Engineer: The target is a bacterial 4,5-dioxygenase: MFHAHVYFDLPQLDLAEQVRQRIITERKADILAIYPLVPRLVGPHDKPMFEMHFADNQTGFIDWLDQHREGLSVLIHPVSANELDDHTVHARWLGQQLPVHTAIFTARR

The starting antibody Fv, with heavy (HC) and light (LC) chains each numbered sequentially, is: VH: QVQLVQSGAEVKKPGSSVKVSCKASGYTFTNYAISWVRQAPGQGLEYLGIIYLLFDFINYNEKFKGRVTITADKSTSTAYMELSSLRSEDTAVYYCARIPIFRGDPNYDFDVWGQGTMVTVSS VL: DVVMTQSPLSLPVTLGQPASISCRSSQSLLEYNGDTQLYWFQQRPGQSPRRLIYKVSNRSSGVPDRFSGSGSGTDFTLKISRVEAEDVGVYYCMQDLEVELTFGQGTKLEIK

Here is the predicted structure of the unmutated complex.
């Protein structure tokens, strides 16, 4: 299982929603879950973002996402008991890599 | 002490404009959005718009988008709401309120509203 | 746009009796992290609104424990276990899931 976070700035709110809606319309079968835009700063994320969950890349979903992200940065990471490793050493970025604020992972145990 | 202090009551004629100020103190101004909400006599709360200072972004309620202008002056920690082409139905108390942009903000459980500004529109 | 619908709009209550206010949203208020962005406000006569409950069930500082919130998804409830005279006022639910904030119509609580 993987999480993807698509980042945007608030002036790009409409573009981010268009990307989100396109995923729903064209790639629904690849998505285990997809969530509304978060127009605030949450968790380790440096910008507003939306999150989705997918099982694997057997259909080429990641390549499709890279082609249809409209220049927005995307963090893709596995889901394990080690959230720090998931967001750092095991993370993949589409587009520009952004800061990840990891202090919340070390405070959790 | 965290405060939002609004400008005083105003009496306006139909067709004119009003500009209400909201001065913030006691916190980092750019870490919060400022939302504007109004309440006509005997009526509920109605969202006008919000300014996200950190993101240089403003959202307006579509009902008011042609008549409401929201601005801020970061150097004086003051937000402004201007409503133009006033009508009698714009008679209301106008509030500013701060909204955290960091959902993990340690002050998230503290709610801050201005004292309200009565705007009366009469001929 | 998320529409917030409250019931009842008018709530006359005898002192010391319980009160219950319902709020329904037109779509789920659940955020990705499991938080639900539903808030309750109290407005006493002549005062600014104050937040009673944040994220469905958390009381704001200084709010008496006779106030409680519950619900999930699209259906939410504010309860007052024993109404006191100081509880007179108008109660609003609000969503903060989107950029635009939206309020319920308000519920006017009165002592009968």
């Amino acid at each position: 299982m993987f999480h993807a976070h698509v980042y945007f700035d608030l002036p790009q709110l409409d573009l981010a929603e268009q990307v989100r809606q396109r995923i729903i319309t064209e790639r629904k079968a690849d998505i285990l879950a997809i969530y509304p835009l978060v127009p605030r700063l949450v968790g380790p994320h440096d910008k507003p973002m939306f999150e989705m969950h997918f099982a694997d890349n057997q259909t080429g979903f990641i390549d499709w996402l890279d082609q249809h992200r409209e220049g927005l940065s995307v963090l893709i990471h596995p889901v394990s008991a080690n959230e720090l490793d998931d967001h750092t050493v095991h993370a993949r970025w589409l587009g520009q890599q952004l800061p990840v604020h990891t202090a919340i992972f070390t405070a959790r145990r | 002490q965290v405060q939002l202090v609004q400008s005083g009551a105003e009496v306006k004629k139909p067709g004119s404009s009003v500009k209400v100020s909201c001065k913030a103190s006691g916190y980092t101004f750019t870490n919060y959005a400022i939302s504007w909400v109004r309440q006509a006599p005997g009526q509920g709360l109605e969202y006008l718009g919000i300014i996200y200072l950190l993101f240089d972004f403003i959202n307006y309620n579509e009902k008011f988008k042609g008549r409401v202008t929201i601005t801020a002056d970061k150097s004086t920690s003051t937000a402004y709401m201007e409503l133009s082409s006033l009508r009698s139905e714009d008679t209301a108390v106008y509030y500013c309120a701060r909204i955290p942009i960091f959902r993990g903000d340690p002050n998230y459980d503290f709610d801050v509203w201005g004292q309200g500004t009565m705007v009366t529109v009469s001929s | 746009d998320v529409v917030m619908t409250q019931s009842p709009l008018s709530l006359p209550v005898t002192l010391g009796q319980p009160a219950s206010i319902s709020c329904r949203s037109s779509q789920s208020l659940l955020e990705y992290n499991g938080d639900t962005q539903l808030y309750w406000f109290q407005q006493r006569p002549g005062q600014s609104p104050r937040r009673l409950i944040y994220k469905v069930s958390n009381r704001s500082s200084g709010v008496p424990d006779r106030f409680s919130g519950s619900g999930s998804g699209t259906d939410f409830t504010l309860k007052i276990s024993r109404v006191e005279a100081e509880d007179v006022g108008v109660y609003y639910c609000m969503q903060d899931l989107e950029v635009e904030l939206t309020f319920g119509q308000g519920t006017k609580l009165e002592i009968k």

Analyst: All structures and binding outcomes here are computational predictions, and none has been measured.

Engineer: The first trial is HC p.Phe102Ser, in CDR-H3. How does it fare?

Analyst: It scores far below the starting design, which remains our reference, the best so far. HC Phe102 rests against target Leu41, whereas the serine variant has no reliable pose. A small polar side chain probably cannot cover that leucine as the ring does.

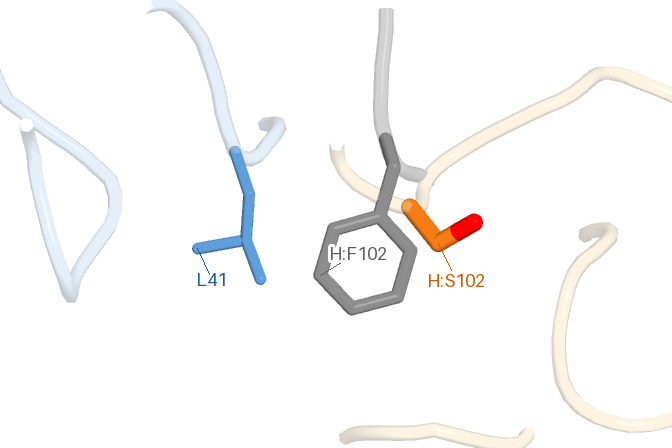
HC p.Phe102Ser beside target Leu41, with the old side chain gray, the new one orange and the target blue. Throughout, dashed lines are the polar contacts of just the one model drawn; some don't hold up in repeat predictions, and the text doesn't count them.

Engineer: What about HC p.Gly104Asp, in the same loop?

Analyst: That replacement is predicted to be advantageous and gives us a new reference. Glycine has no steady contact, while aspartate hydrogen-bonds to the backbone of target Gly43. Elsewhere, HC Asp109 gains a salt bridge to target Arg40, and HC Phe55 loses contact with target Pro48. The added polar bonds may help anchor CDR-H3.

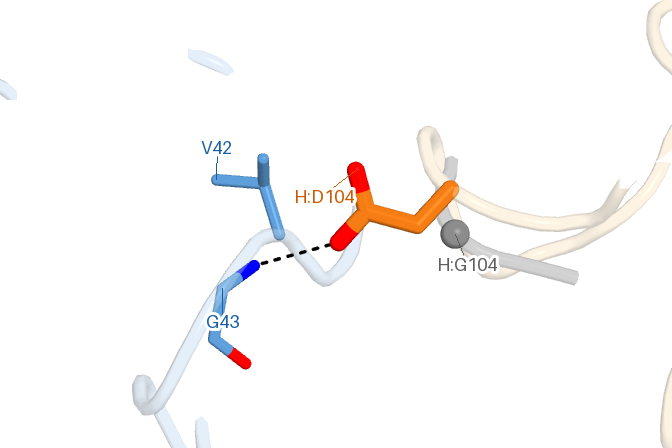
HC p.Gly104Asp with target Val42 and Gly43.

Engineer: And HC p.Phe57Tyr, HC p.Ile101Ala and LC p.Asp96Gln together?

Analyst: They score far below the reference and are dropped. In the reference, HC Phe57 meets target Leu10 and Pro11, HC Ile101 bonds backbone to backbone with target Leu41, and LC Asp96 forms a salt bridge with target Arg40. The variant cannot be placed confidently. Losing the charge pair is a plausible cause, but no replacement is isolated.

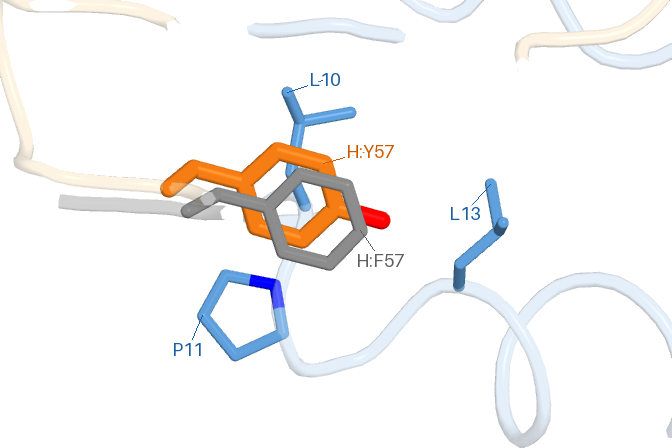
HC p.Phe57Tyr overlaid on the reference pose, with target Leu10, Pro11 and Leu13.

Engineer: What does LC p.Tyr32Pro do in CDR-L1?

Analyst: It is predicted to be damaging, so tyrosine stays. The ring spans target Tyr35, Met49 and Glu51 in strands, plus loop residues Val38 and Val42. Proline reaches only target Tyr35 and Glu51. It likely gives up hydrophobic coverage with no side-chain hydrogen bond to compensate.

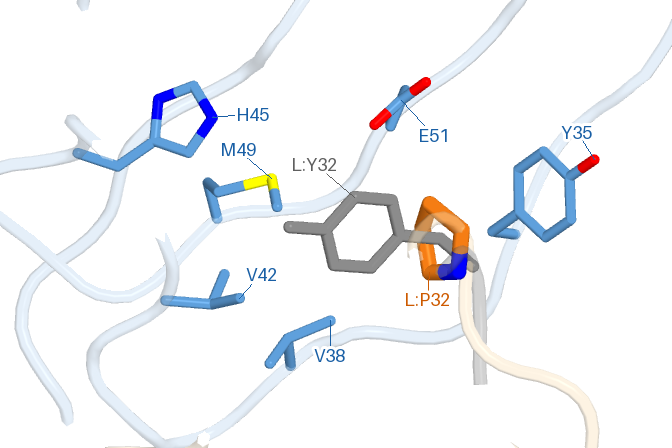
LC p.Tyr32Pro among target Tyr35, Val38, Val42, His45, Met49 and Glu51.

Engineer: How do HC p.Ile99Asp and HC p.Ile101Arg compare as a pair?

Analyst: The pair scores far below the reference and is set aside. HC Ile99 only grazes target Arg40, and HC Ile101 has its main-chain bond to target Leu41. No dependable pose emerges afterward. Charges may fit these hydrophobic CDR-H3 positions poorly, though either replacement could be responsible.

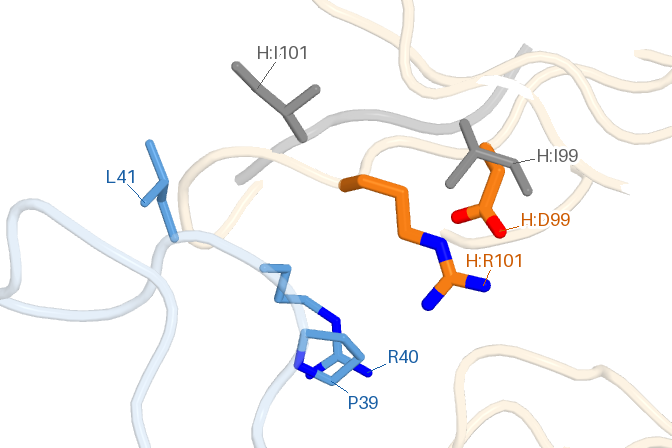
HC p.Ile99Asp and HC p.Ile101Arg near target Pro39, Arg40 and Leu41.

Engineer: The next trial combines LC p.Leu97Ile and LC p.Glu98Thr in CDR-L3. What happens?

Analyst: It scores above the reference, and both carry forward. LC Ile97 just brushes target Leu37 and Pro39, as leucine does. LC Thr98 makes a backbone hydrogen bond to target Arg40, where glutamate has no stable contact. HC Phe55 regains target Pro48 and HC Ile101 now packs against target Leu41, while HC Pro100 and HC Asp109 lose their bonds to target Arg40. The benefit may come from this wider resettling, and neither replacement can take sole credit.

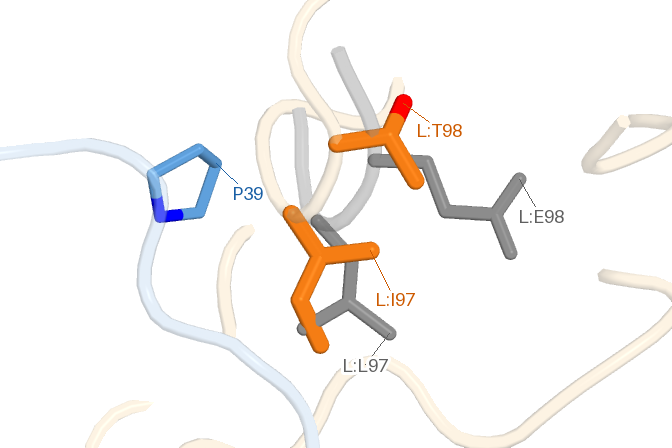
LC p.Leu97Ile and LC p.Glu98Thr beside target Pro39.

Engineer: What is predicted for HC p.Tyr52Asp, in CDR-H2?

Analyst: It is predicted to be severely damaging, and the reference stands. HC Tyr52 lies against target Leu10 and Arg40 and hydrogen-bonds to that arginine. With aspartate, the binding arrangement is uncertain. An acid might seem a natural partner for arginine, but this one is probably too short and polar to replace the ring.

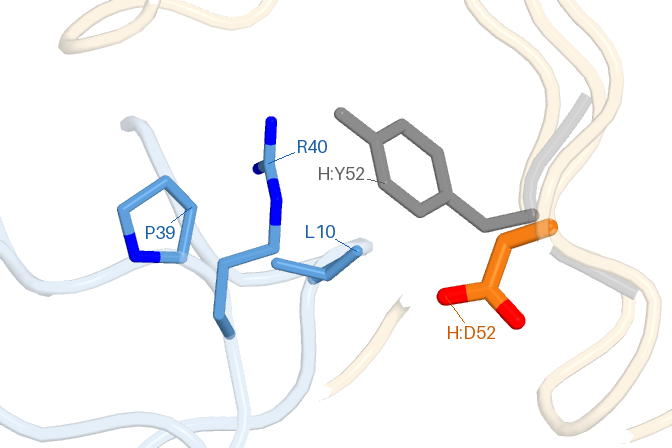
HC p.Tyr52Asp overlaid on the reference pose, with target Leu10, Pro39 and Arg40.

Engineer: And LC p.Asp96Tyr with LC p.Thr98Gln?

Analyst: This variant scores far below the reference, so neither is kept. Both original CDR-L3 residues engage target Arg40, LC Asp96 by a salt bridge and LC Thr98 through its backbone. The variant lacks a trustworthy pose. Removing the acid is again a suspect, again in company with another change.

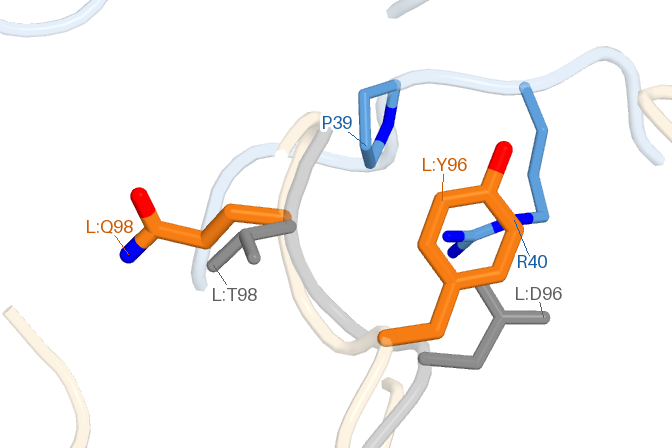
LC p.Asp96Tyr and LC p.Thr98Gln with target Pro39 and Arg40.

Engineer: Where does HC p.Phe102Lys plus LC p.Glu31Tyr land?

Analyst: It scores far below the reference and is discarded. HC Phe102 covers target Leu41 and LC Glu31 touches target Val38, but their replacements cannot be positioned reliably. The earlier serine result suggests that losing the phenylalanine could be enough, which leaves the effect of LC Tyr31 unknown.

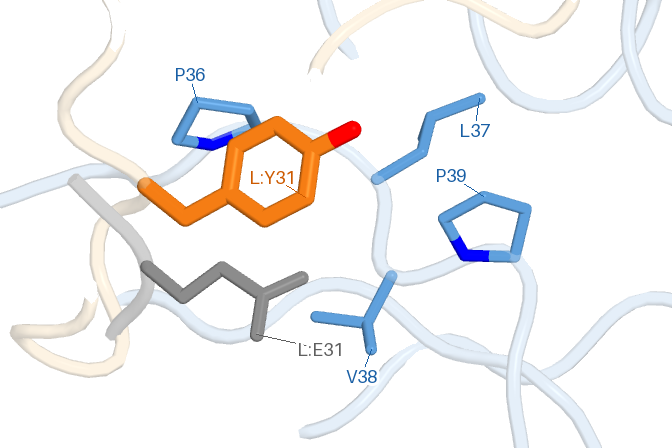
LC p.Glu31Tyr overlaid on the reference pose, with target Pro36, Leu37, Val38 and Pro39.

Engineer: How about HC p.Tyr52Ala?

Analyst: Alanine scores below the reference, so tyrosine is retained. The ring's packing and hydrogen bond vanish, and alanine makes no lasting contact. LC Thr98 also loses its bond to target Arg40. However, HC Phe55 and the HC Pro100 backbone pick up that arginine, and LC Ile97 meets target Pro36. This compensation, and the absence of a charge beside target Leu10, may explain why alanine costs less than aspartate.

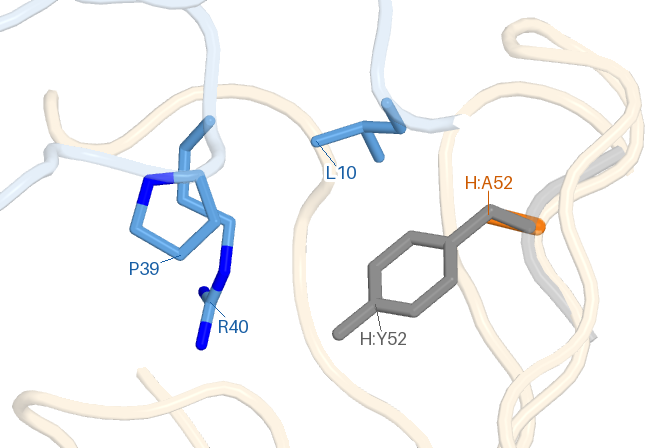
HC p.Tyr52Ala with target Leu10, Pro39 and Arg40.

Engineer: What comes of HC p.Tyr52Leu, HC p.Phe57Leu and LC p.Val99Leu?

Analyst: The combination is predicted to be severely damaging and is not adopted. In the reference, the two HC rings together contact target Leu10, Pro11 and Arg40, while LC Val99 sits against target Pro39 and the helix residue Leu13. The variant yields no convincing pose. Hydrophobic character alone seems insufficient, with shape or the tyrosine's hydrogen bond also mattering, but the three effects cannot be separated.

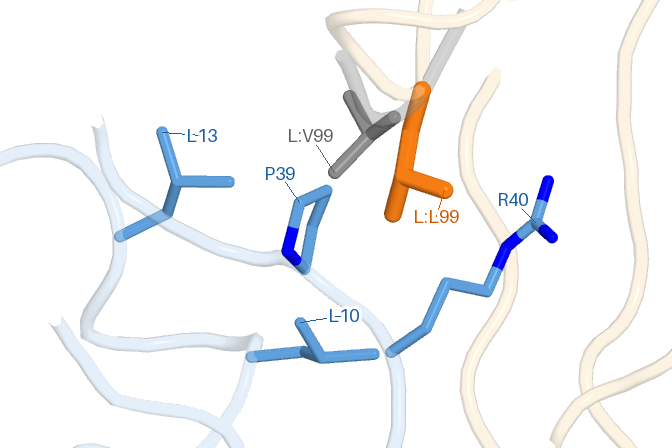
LC p.Val99Leu with target Leu10, Leu13, Pro39 and Arg40.

Engineer: What comes of HC p.Phe57Tyr, HC p.Pro100Gln and LC p.Tyr32Ser?

Analyst: Together they are predicted to be advantageous, and all three enter the reference. HC Tyr57 keeps the contacts with target Leu10 and Pro11. HC Gln100 makes a backbone hydrogen bond to target Arg40, which proline hardly reaches. LC Ser32 gives up target Val38, Val42 and Met49, keeps Tyr35 and Glu51, and adds a hydrogen bond to that glutamate. Neighboring LC Asn33 takes over target Val42. These gains may offset the lost ring in a way LC Pro32 does not, although serine is never assessed alone.

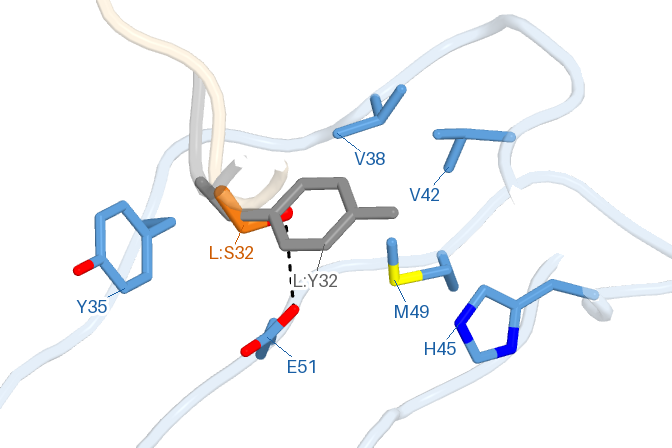
LC p.Tyr32Ser among target Tyr35, Val38, Val42, His45, Met49 and Glu51.

Engineer: How does HC p.Arg103Tyr fare in CDR-H3?

Analyst: It scores far below the reference, and arginine stays. Despite sitting near the like charge of target Arg40, HC Arg103 lies along target Arg40, Leu41 and Val42 and shares a main-chain hydrogen bond with that leucine. Tyrosine leaves the pose unresolved. A long, flexible side chain may follow this loop better than a rigid ring.

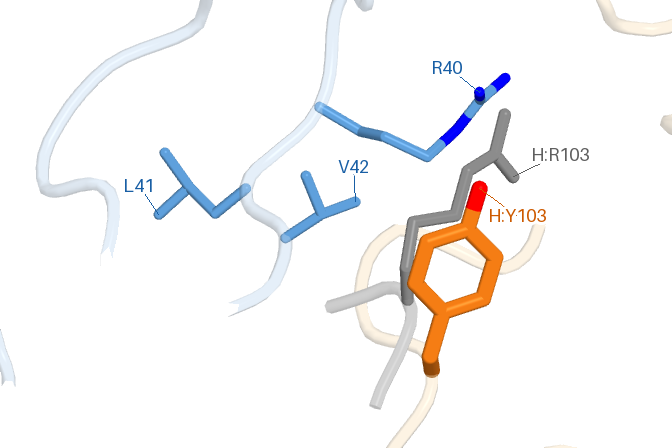
HC p.Arg103Tyr with target Arg40, Leu41 and Val42.

Engineer: And HC p.Tyr57Phe, in CDR-H2?

Analyst: That reversal is predicted to be tolerated, scoring about level with the reference, which keeps tyrosine. Either ring rests on target Leu10 and Pro11, so the hydroxyl appears dispensable. This suggests that the accompanying replacements drive both earlier trials containing HC p.Phe57Tyr.

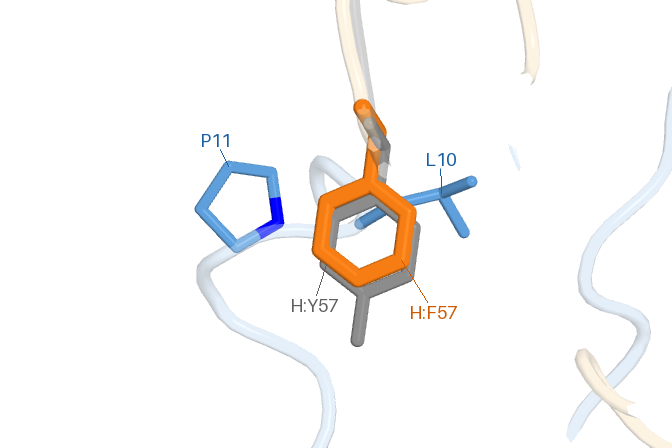
HC p.Tyr57Phe beside target Leu10 and Pro11.

Engineer: Which design is best overall?

Analyst: The one carrying HC p.Phe57Tyr, p.Pro100Gln and p.Gly104Asp with LC p.Tyr32Ser, p.Leu97Ile and p.Glu98Thr. It scores far above the start and has a confidently predicted interface. Its sequence is: VH: QVQLVQSGAEVKKPGSSVKVSCKASGYTFTNYAISWVRQAPGQGLEYLGIIYLLFDYINYNEKFKGRVTITADKSTSTAYMELSSLRSEDTAVYYCARIQIFRDDPNYDFDVWGQGTMVTVSS VL: DVVMTQSPLSLPVTLGQPASISCRSSQSLLESNGDTQLYWFQQRPGQSPRRLIYKVSNRSSGVPDRFSGSGSGTDFTLKISRVEAEDVGVYYCMQDITVELTFGQGTKLEIK

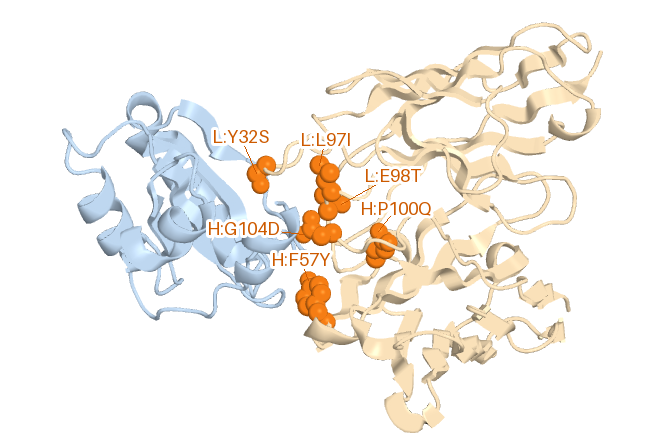
The whole final complex, with the target pale blue, the binder pale orange and side chains that differ from the start as orange spheres.

Engineer: What does this target want from a binder?

Analyst: The predictions favor a close grip on the target loop from Arg40 to Gly43. Around target Arg40, they favor tyrosine at HC 52, an acid at LC 96, and backbone bonds from HC Gln100 and LC Thr98. Along the rest of that loop, they favor hydrophobic HC Ile101 and Phe102, the long HC Arg103, and HC Asp104 as a hydrogen-bond acceptor.

At the flanks, the modelled interface uses aromatic rings at HC 55 and 57 against target Leu10, with phenylalanine or tyrosine serving at 57. Compact LC Val99 meets target Leu13 and Pro39, and small, polar LC Ser32 bonds to target Glu51.

Single replacements argue against shrinking HC Tyr52 or Phe102, exchanging HC Arg103 for tyrosine, or placing proline at LC 32. The predictions also disfavor removing the acid at LC 96 or putting charges at HC 99 and 101, though that evidence comes only from combined replacements.